# Mutating an antibody against an AsnC family regulator

The target was an AsnC family transcriptional regulator from unclassified Candidatus Bathyarchaeota.

Target sequence: MAVFAYIFLTVTSGSERDVCEKLSNYEEIVELNEVYGEYDVILGVQVEELESLDRFITEEVRSIPNVILTYTMIVARRCK

Starting antibody Fv, with heavy (HC) and light (LC) chains each numbered sequentially: VH: QVQLVQSGAEVKKPGASVKVSCKASGYDFSRSVIHWVRQAPGQGLEWMGNISHNEDYTNYAEKFKNRVTMTRDTSISTAYMELSRLRSDDTAVYYCARFSILDYTHYWGQGTLVTVSS VL: DIVMTQSPLSLPVTPGEPASISCRSSQNLQGNNGINYLEWYLQKPGQSPQLLIYKASNRVSGVPDRFSGSGSGTDFTLKISRVEAEDVGVYYCFQTITSPFTFGQGTKVEIK

In silico complex, binder last:
């Protein structure tokens, strides 16, 4: 069963578009939005297993220049 | 079983346009990122750009930015690369590729020869 | 754009001997996490390119252990400990740290 998660990013001010451009290279990202509020960018991520999610965050997302903070919420169950 | 099958070879005159197709099978194309890479005869590989599953995000190499358009049609699992105002130095094999960056299982199309001659 | 410069561009080898290919980038390929976003490809005659090494030093599953990648930042090396006839082709380094992604010029390895 696939694992789905939301990842919330804070990024360096003014870098939102550049960060989104880099993230657009990842097939695992099924939603990619710049947002207003406490966070700057929201990702919806789908992978085959939890190990792949951890690897995606640590090796790919956190490596991107100007990404300051990541916060992950793993979906326990889809209501719809 | 993942497969990328490209359209056939084309011969074009300078100033024309070419649109190369890349049909995907064996995976969920709706989330695919498709890259385009070309190789002139006897030359190296040259990345042209990509199109993500989110069509708001196309990335083009500067050299091609004003002449290339990458699109996709999810209903038929097909990506397209259109290159306009062709010149003789656009003669090349054009590849589509799916780079699985996380899992490093990369898949390449068979290539499409585009010949630009008067 | 990040310029990738390979050396040598042509590398004739005797079977069983080592080979070494250098790749230099015009900008740092190391991300904030210390990972180097550098890949090595082999294009055998008449074939599409195939990935050998990712993140500078990791072999793709199925790639023989005679292939090794090393280096960091702007200087990278691919080594073949003992070249075999099936290793002939053109080797490319490729950076994925920033768009546009860029290849080196290629190093043609052939049996002399």
């Amino acid at each position: 069963m696939a694992v789905f998660a939301y990842i919330f990013l804070t990024v360096t001010s003014g870098s939102e578009r550049d960060v989104c451009e880099k993230l657009s290279n990842y097939e695992e990202i099924v939603e990619l939005n710049e947002v207003y509020g406490e966070y700057d960018v929201i990702l919806g991520v789908q992978v085959e297993e939890l190990e792949s999610l951890d690897r995606f965050i640590t090796e790919e997302v956190r490596s991107i220049p100007n990404v300051i903070l990541t916060y992950t919420m793993i979906v326990a169950r889809r209501c719809k | 079983q993942v497969q990328l099958v490209q359209s056939g070879a084309e011969v074009k005159k300078p100033g024309a346009s070419v649109k190369v197709s890349c049909k995907a099978s064996g995976y969920d194309f709706s989330r695919s990122v498709i890259h385009w890479v070309r190789q002139a005869p006897g030359q190296g590989l040259e990345w042209m750009g990509n199109i993500s599953h989110n069509e708001d995000y196309t990335n083009y190499a500067e050299k091609f930015k004003n002449r290339v358009t990458m699109t996709r049609d999810t209903s038929i699992s097909t990506a397209y690369m259109e290159l306009s105002r062709l010149r003789s130095d656009d003669t090349a094999v054009y590849y589509c590729a799916r780079f699985s960056i996380l899992d490093y299982t990369h898949y390449w199309g068979q290539g499409t020869l585009v010949t630009v001659s008067s | 754009d990040i310029v990738m410069t390979q050396s040598p561009l042509s590398l004739p080898v005797t079977p069983g001997e080592p080979a070494s290919i250098s790749c230099r980038s015009s900008q740092n390929l190391q991300g904030n996490n210390g990972i180097n976003y550098l890949e090595w490809y082999l294009q055998k005659p008449g074939q599409s390119p195939q990935l050998l090494i990712y993140k500078a030093s990791n072999r793709v599953s199925g790639v023989p252990d005679r292939f090794s990648g090393s280096g960091s930042g702007t200087d990278f090396t691919l080594k073949i400990s003992r070249v075999e006839a099936e290793d002939v082709g053109v080797y490319y380094c490729f950076q994925t740290i920033t768009s546009p992604f860029t290849f080196g010029q290629g190093t043609k390895v052939e049996i002399k």

Every structure and change in binding described here was computed, not measured.

## Step 1: HC R31->G / Y57->R

This pair was predicted to diminish binding. HC R31 had rested against target V30, and HC Y57 against target S24 and L32. The variant could not be placed reliably, so we could not tell which loss mattered.

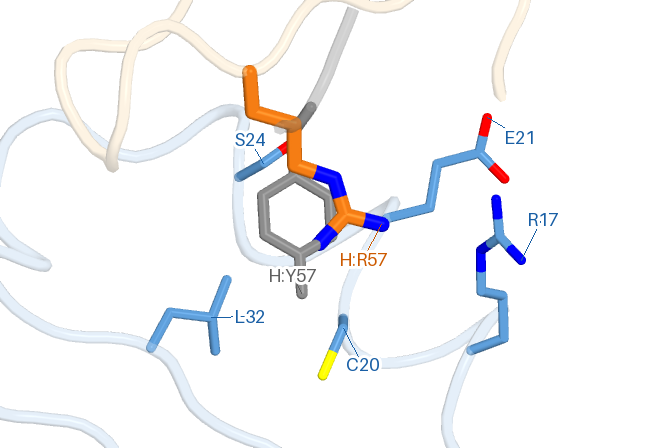
HC Y57->R near target S24 and L32, with the old side chain gray, the new one orange and target residues blue. Only one of the repeated predictions is pictured each time, with dashes for its possible hydrogen bonds; only those that persist from model to model count as bonds in the text.

## Step 2: HC I101->L

The modelled interaction got much stronger, and we kept the mutation. In CDR-H3, isoleucine had touched target N25 and Y26, while leucine lay against Y26 alone. The contacts did not explain the gain, though moving the branch away from the backbone may have eased the fit.

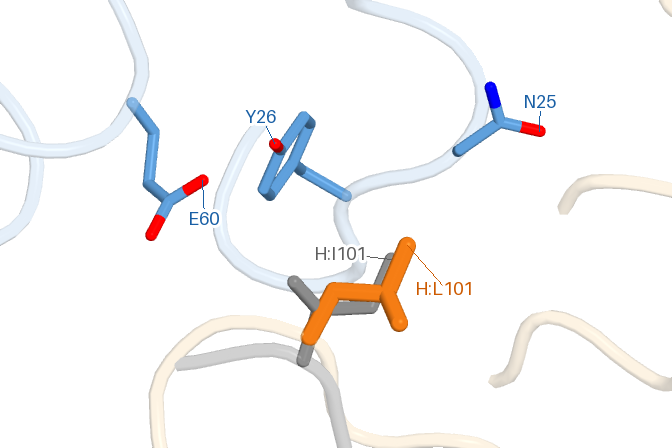
HC I101->L beside target N25 and Y26.

## Step 3: HC H53->Q / R98->N / L101->D / L102->Q

Together, these were predicted to be strongly deleterious, and no dependable pose emerged. They removed the salt bridge from HC R98 to target E27, the histidine against that same glutamate, and the leucines covering target Y26 and F56. Polar replacements probably suited that aromatic surface poorly.

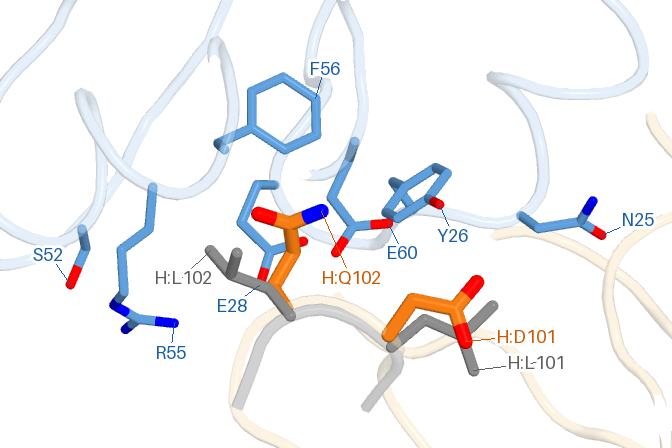
HC L102->Q and L101->D, laid onto the earlier pose, near target Y26 and F56.

## Step 4: HC V33->E / Y57->W / L102->G / LC N32->G

Predicted binding fell sharply, and the pose became uncertain. HC V33 had sat against target E27, where another acid might be repelled. The glycines also removed side chains that had met target F56 and S63. No single cause could be isolated.

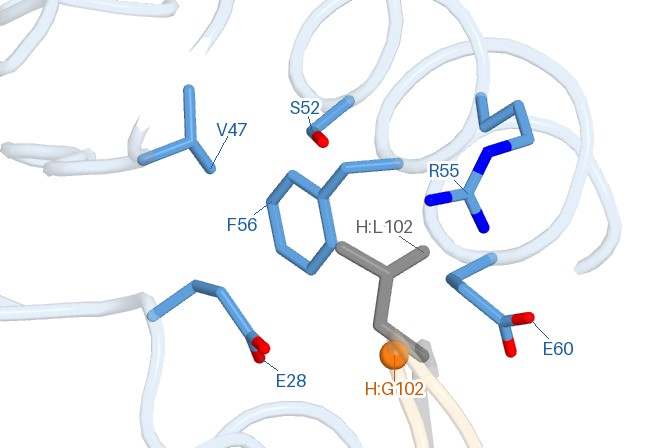
HC L102->G, laid onto the earlier pose, near target E28, R55 and F56.

## Step 5: HC L102->V

Here the modelled interaction got weaker. Leucine had contacted target E28, R55 and F56. Valine kept E28 and F56 and picked up Y26, but lost R55, and the salt bridge from HC D103 to target R55 went too. Valine was probably too short to span this patch.

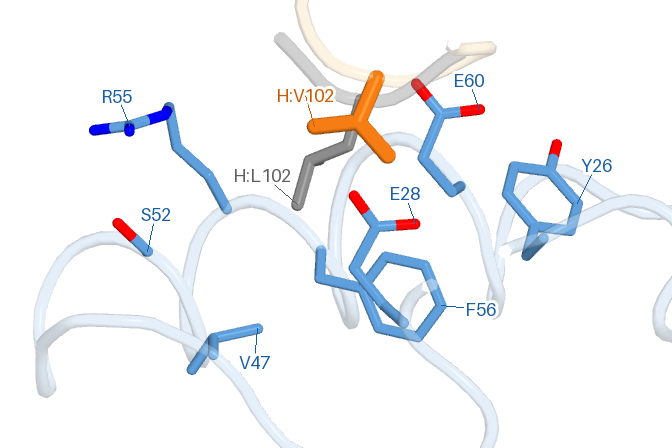
HC L102->V among target Y26, E28, R55 and F56.

## Step 6: LC N32->Y / F101->V

These mutations were predicted to diminish binding greatly. LC N32 had nestled against target S63 and P65, with a backbone hydrogen bond to S63, while LC F101 had covered target N25. Without a trustworthy pose, crowding by tyrosine and a gap left by valine were only guesses.

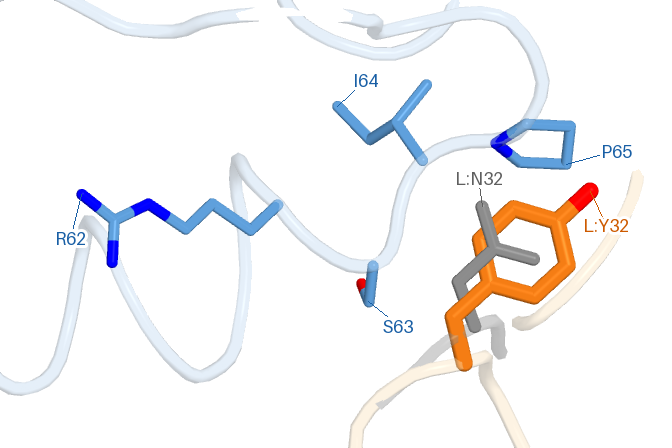
LC N32->Y beside target R62, S63, I64 and P65.

## Step 7: HC N54->L / LC Y37->R

The pair was predicted to boost binding and became the best design so far. HC N54 had made no lasting contact, whereas leucine reached the hydrophobic target residues I29, V30 and L32. LC R37 preserved tyrosine's hydrogen bonds to target S63 and the E59 backbone, adding a salt bridge to target E60. Either mutation, or both, could have helped.

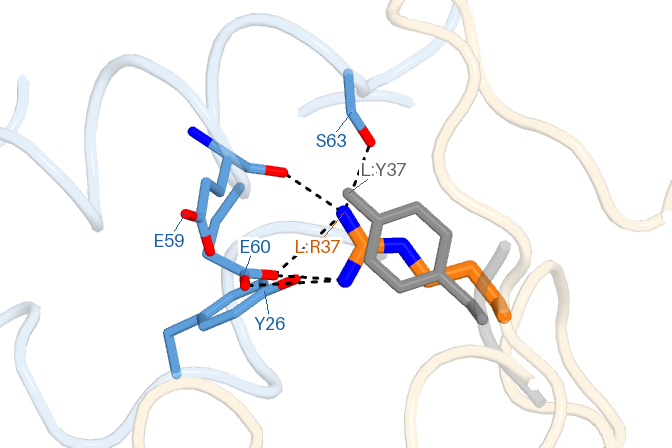
LC Y37->R with target E59, E60 and S63.

## Step 8: HC L101->G / L102->Y / LC N32->Q / F101->H

The modelled interaction got far weaker. HC G101 only grazed target Y26, and HC Y102 met target E28 and S52 but gave up R55 and F56. LC Q32 lost the hydrogen bonds to the backbone of target S63 and I64, while LC H101 scarcely reached target N25.

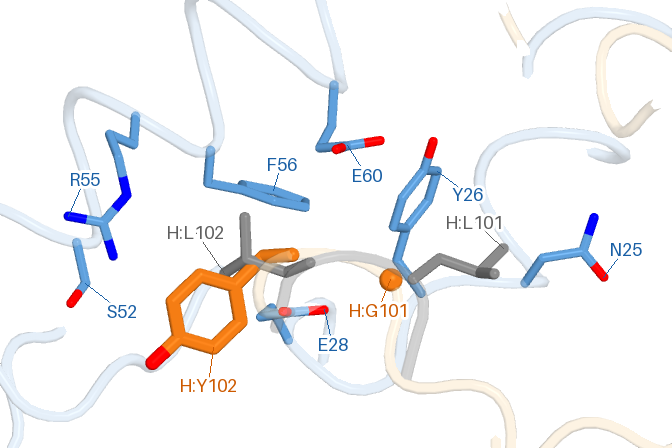
HC L102->Y and L101->G near target Y26, E28, S52 and F56.

## Step 9: HC S32->D / N50->W

This combination was predicted to be highly deleterious and gave no credible pose. HC S32 had brushed target E27, so aspartate risked repulsion. Tryptophan replaced the small HC N50 amide that had hydrogen-bonded to target N25, and may have been too bulky.

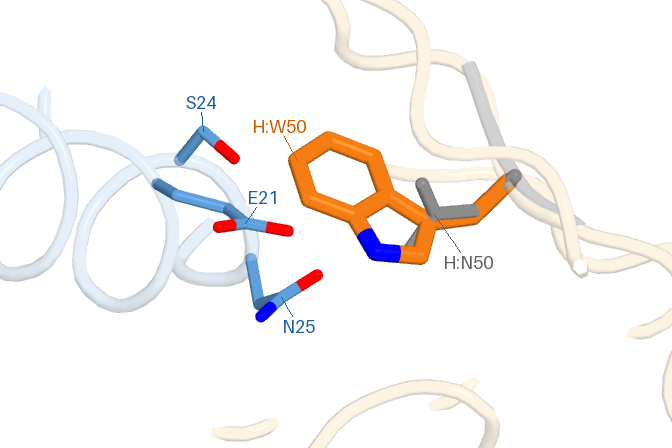
HC N50->W, laid onto the earlier pose, near target E21, S24 and N25.

## Step 10: HC L101->K

Lysine was predicted to diminish binding. Like leucine, it lay against target Y26, but the bridge from HC D103 to target R55 disappeared, while hydrogen bonds to target E27 and K22 formed elsewhere. A charged side chain probably suited the ring less well than leucine did.

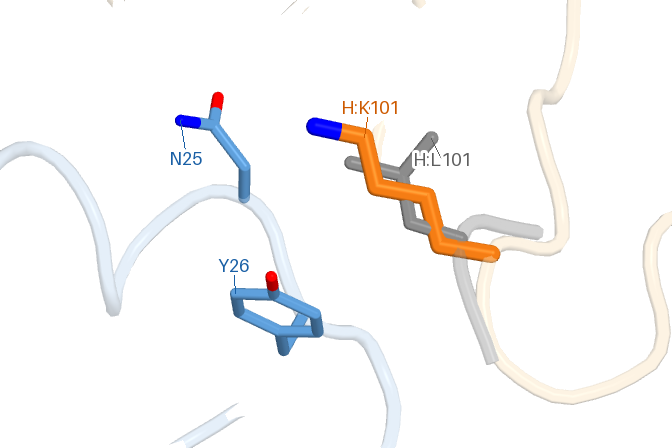
HC L101->K beside target N25 and Y26.

## Step 11: LC I97->F

This mutation was predicted to be beneficial, so it stayed. In CDR-L3, isoleucine had only skimmed target K22. Phenylalanine settled against target P65, and neighboring LC T98 gained a hydrogen bond to target K22. Aromatic rings often pair well with proline, which may explain the improvement.

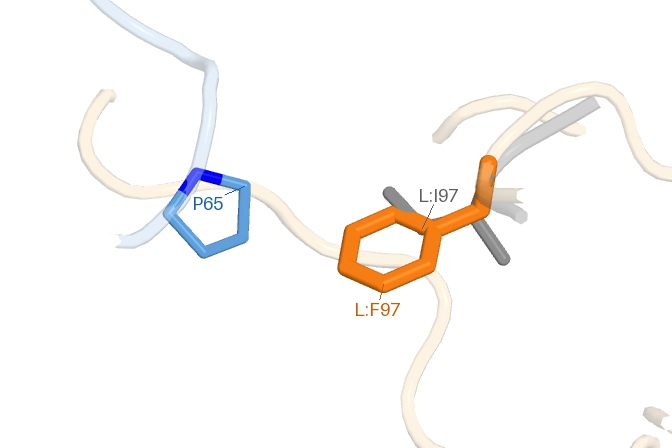
LC I97->F next to target P65.

## Step 12: HC L54->I / L101->N / LC N32->H / F97->A

The modelled interaction weakened substantially. HC I54 held target S24 and L32 but lost I29 and V30. LC H32 and A97 made no stable contacts, releasing target S63 and P65. HC N101 gained a hydrogen bond to the target N25 backbone, apparently too little to compensate.

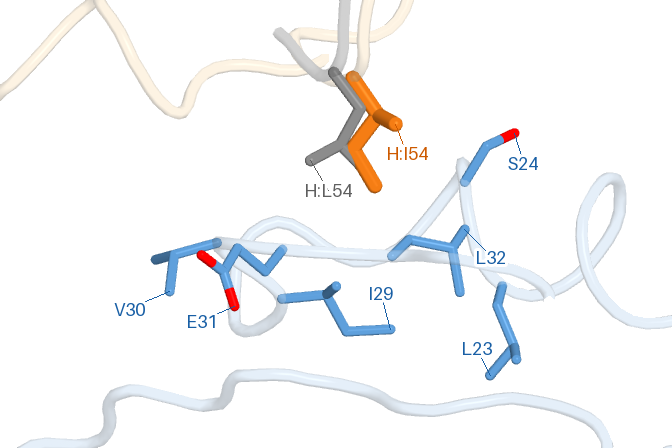
HC L54->I near target S24, I29, V30 and L32.

## Step 13: HC H53->Y / LC G31->V / N32->D / F97->V

The set was predicted to diminish binding severely. HC Y53 left target E27 for I29 and V30, and LC V31 gained packing against target S63. However, LC D32 lost asparagine's hydrogen bonds and LC V97 no longer reached target P65. Every variant replacing LC N32 had fared badly, though none changed it alone.

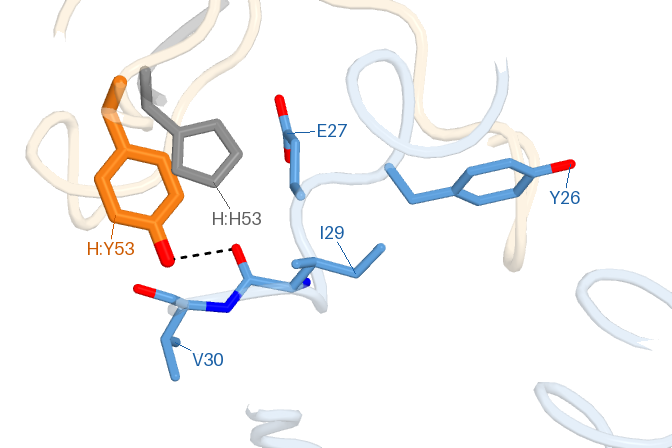
HC H53->Y among target E27, I29 and V30.

## Step 14: HC R98->Y / L102->I / D103->E / LC F97->H

Predicted binding dropped steeply. HC Y98 offered target E27 a hydrogen bond in place of a salt bridge, and HC S32 and V33 lost that glutamate too. HC I102 and E103 both let go of target R55, while LC H97 only brushed target P65 and K22.

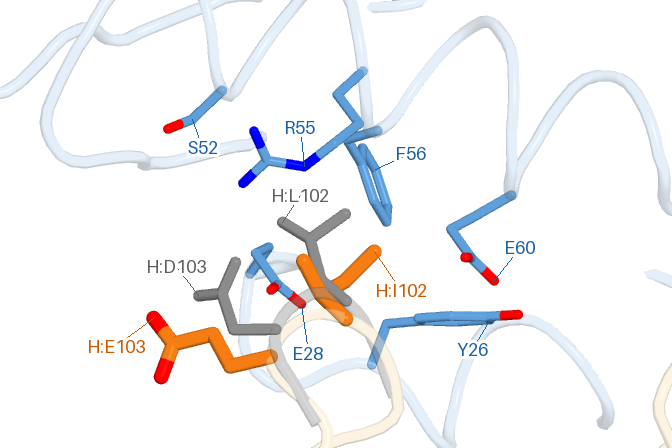
HC L102->I and D103->E near target E28, R55, F56 and E60.

## Step 15: HC Y57->W / L102->F / T105->S / LC V60->A

The modelled interaction got stronger, and all four mutations were carried forward. HC W57 extended tyrosine's contact with target E21 to C20 and S24. HC F102 retained target E28, R55 and F56 and added S52 and E60. HC T105 and LC V60 had no steady contacts, nor did their replacements.

The larger rings were the likeliest contributors, though neither was tested alone. The bridge from HC D103 to target R55 was lost, suggesting it was dispensable.

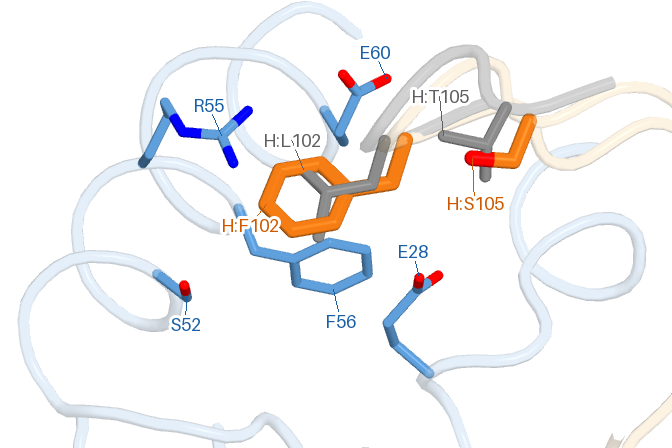
HC L102->F and T105->S with target E28, S52, R55, F56 and E60.

## Step 16: HC L54->Y / LC I35->H

This pair was predicted to be markedly deleterious. HC Y54 kept target V30, E31 and L32 and hydrogen-bonded to the L32 backbone, but lost S24 and I29. LC H35 contacted target E59, as isoleucine had. The contacts did not readily explain so large a drop.

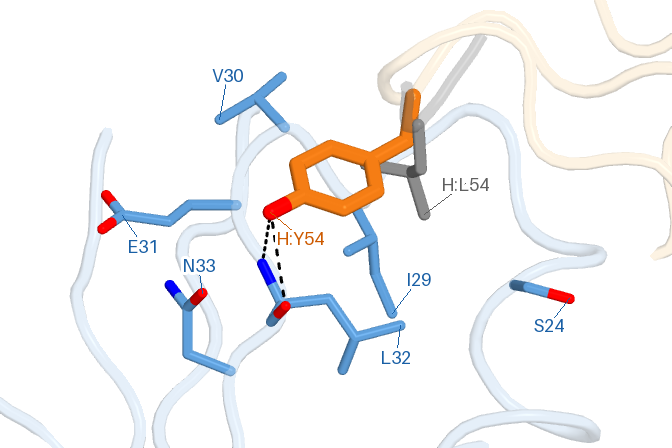
HC L54->Y near target S24, I29, V30, E31 and L32.

## What the predictions favored

The best design came from step 15 and was predicted to bind far better than the start. It carried HC N54->L / Y57->W / I101->L / L102->F / T105->S and LC Y37->R / V60->A / I97->F.

Final sequence: VH: QVQLVQSGAEVKKPGASVKVSCKASGYDFSRSVIHWVRQAPGQGLEWMGNISHLEDWTNYAEKFKNRVTMTRDTSISTAYMELSRLRSDDTAVYYCARFSLFDYSHYWGQGTLVTVSS VL: DIVMTQSPLSLPVTPGEPASISCRSSQNLQGNNGINRLEWYLQKPGQSPQLLIYKASNRASGVPDRFSGSGSGTDFTLKISRVEAEDVGVYYCFQTFTSPFTFGQGTKVEIK

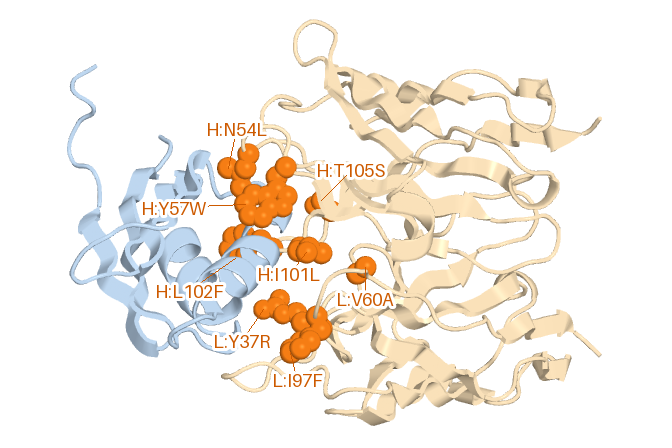
The final complex, with the target pale blue, the antibody pale orange and mutated side chains as orange spheres.

The predictions favored well-fitted nonpolar side chains. The clearest evidence, from single mutations, supported leucine at HC 101 against target Y26 and phenylalanine at LC 97 against target P65. Combined mutations supported leucine at HC 54 over target I29, V30 and L32, tryptophan at HC 57 along the target C20 to S24 helix, and phenylalanine at HC 102 by target R55 and F56.

Around this packing, the favored designs met the target's acids with positive charge: HC R98 at target E27, and LC R37 and K55 at target E59 and E60. They also kept small amides for hydrogen bonding, HC N50 at target N25 and LC N32 along the target R62 to I64 backbone.

The predictions argued against isoleucine or lysine at HC 101 and valine at HC 102. Less certainly, since these changes came in groups, they argued against adding acids near target E27, replacing LC N32, or trading close packing for an extra hydrogen bond.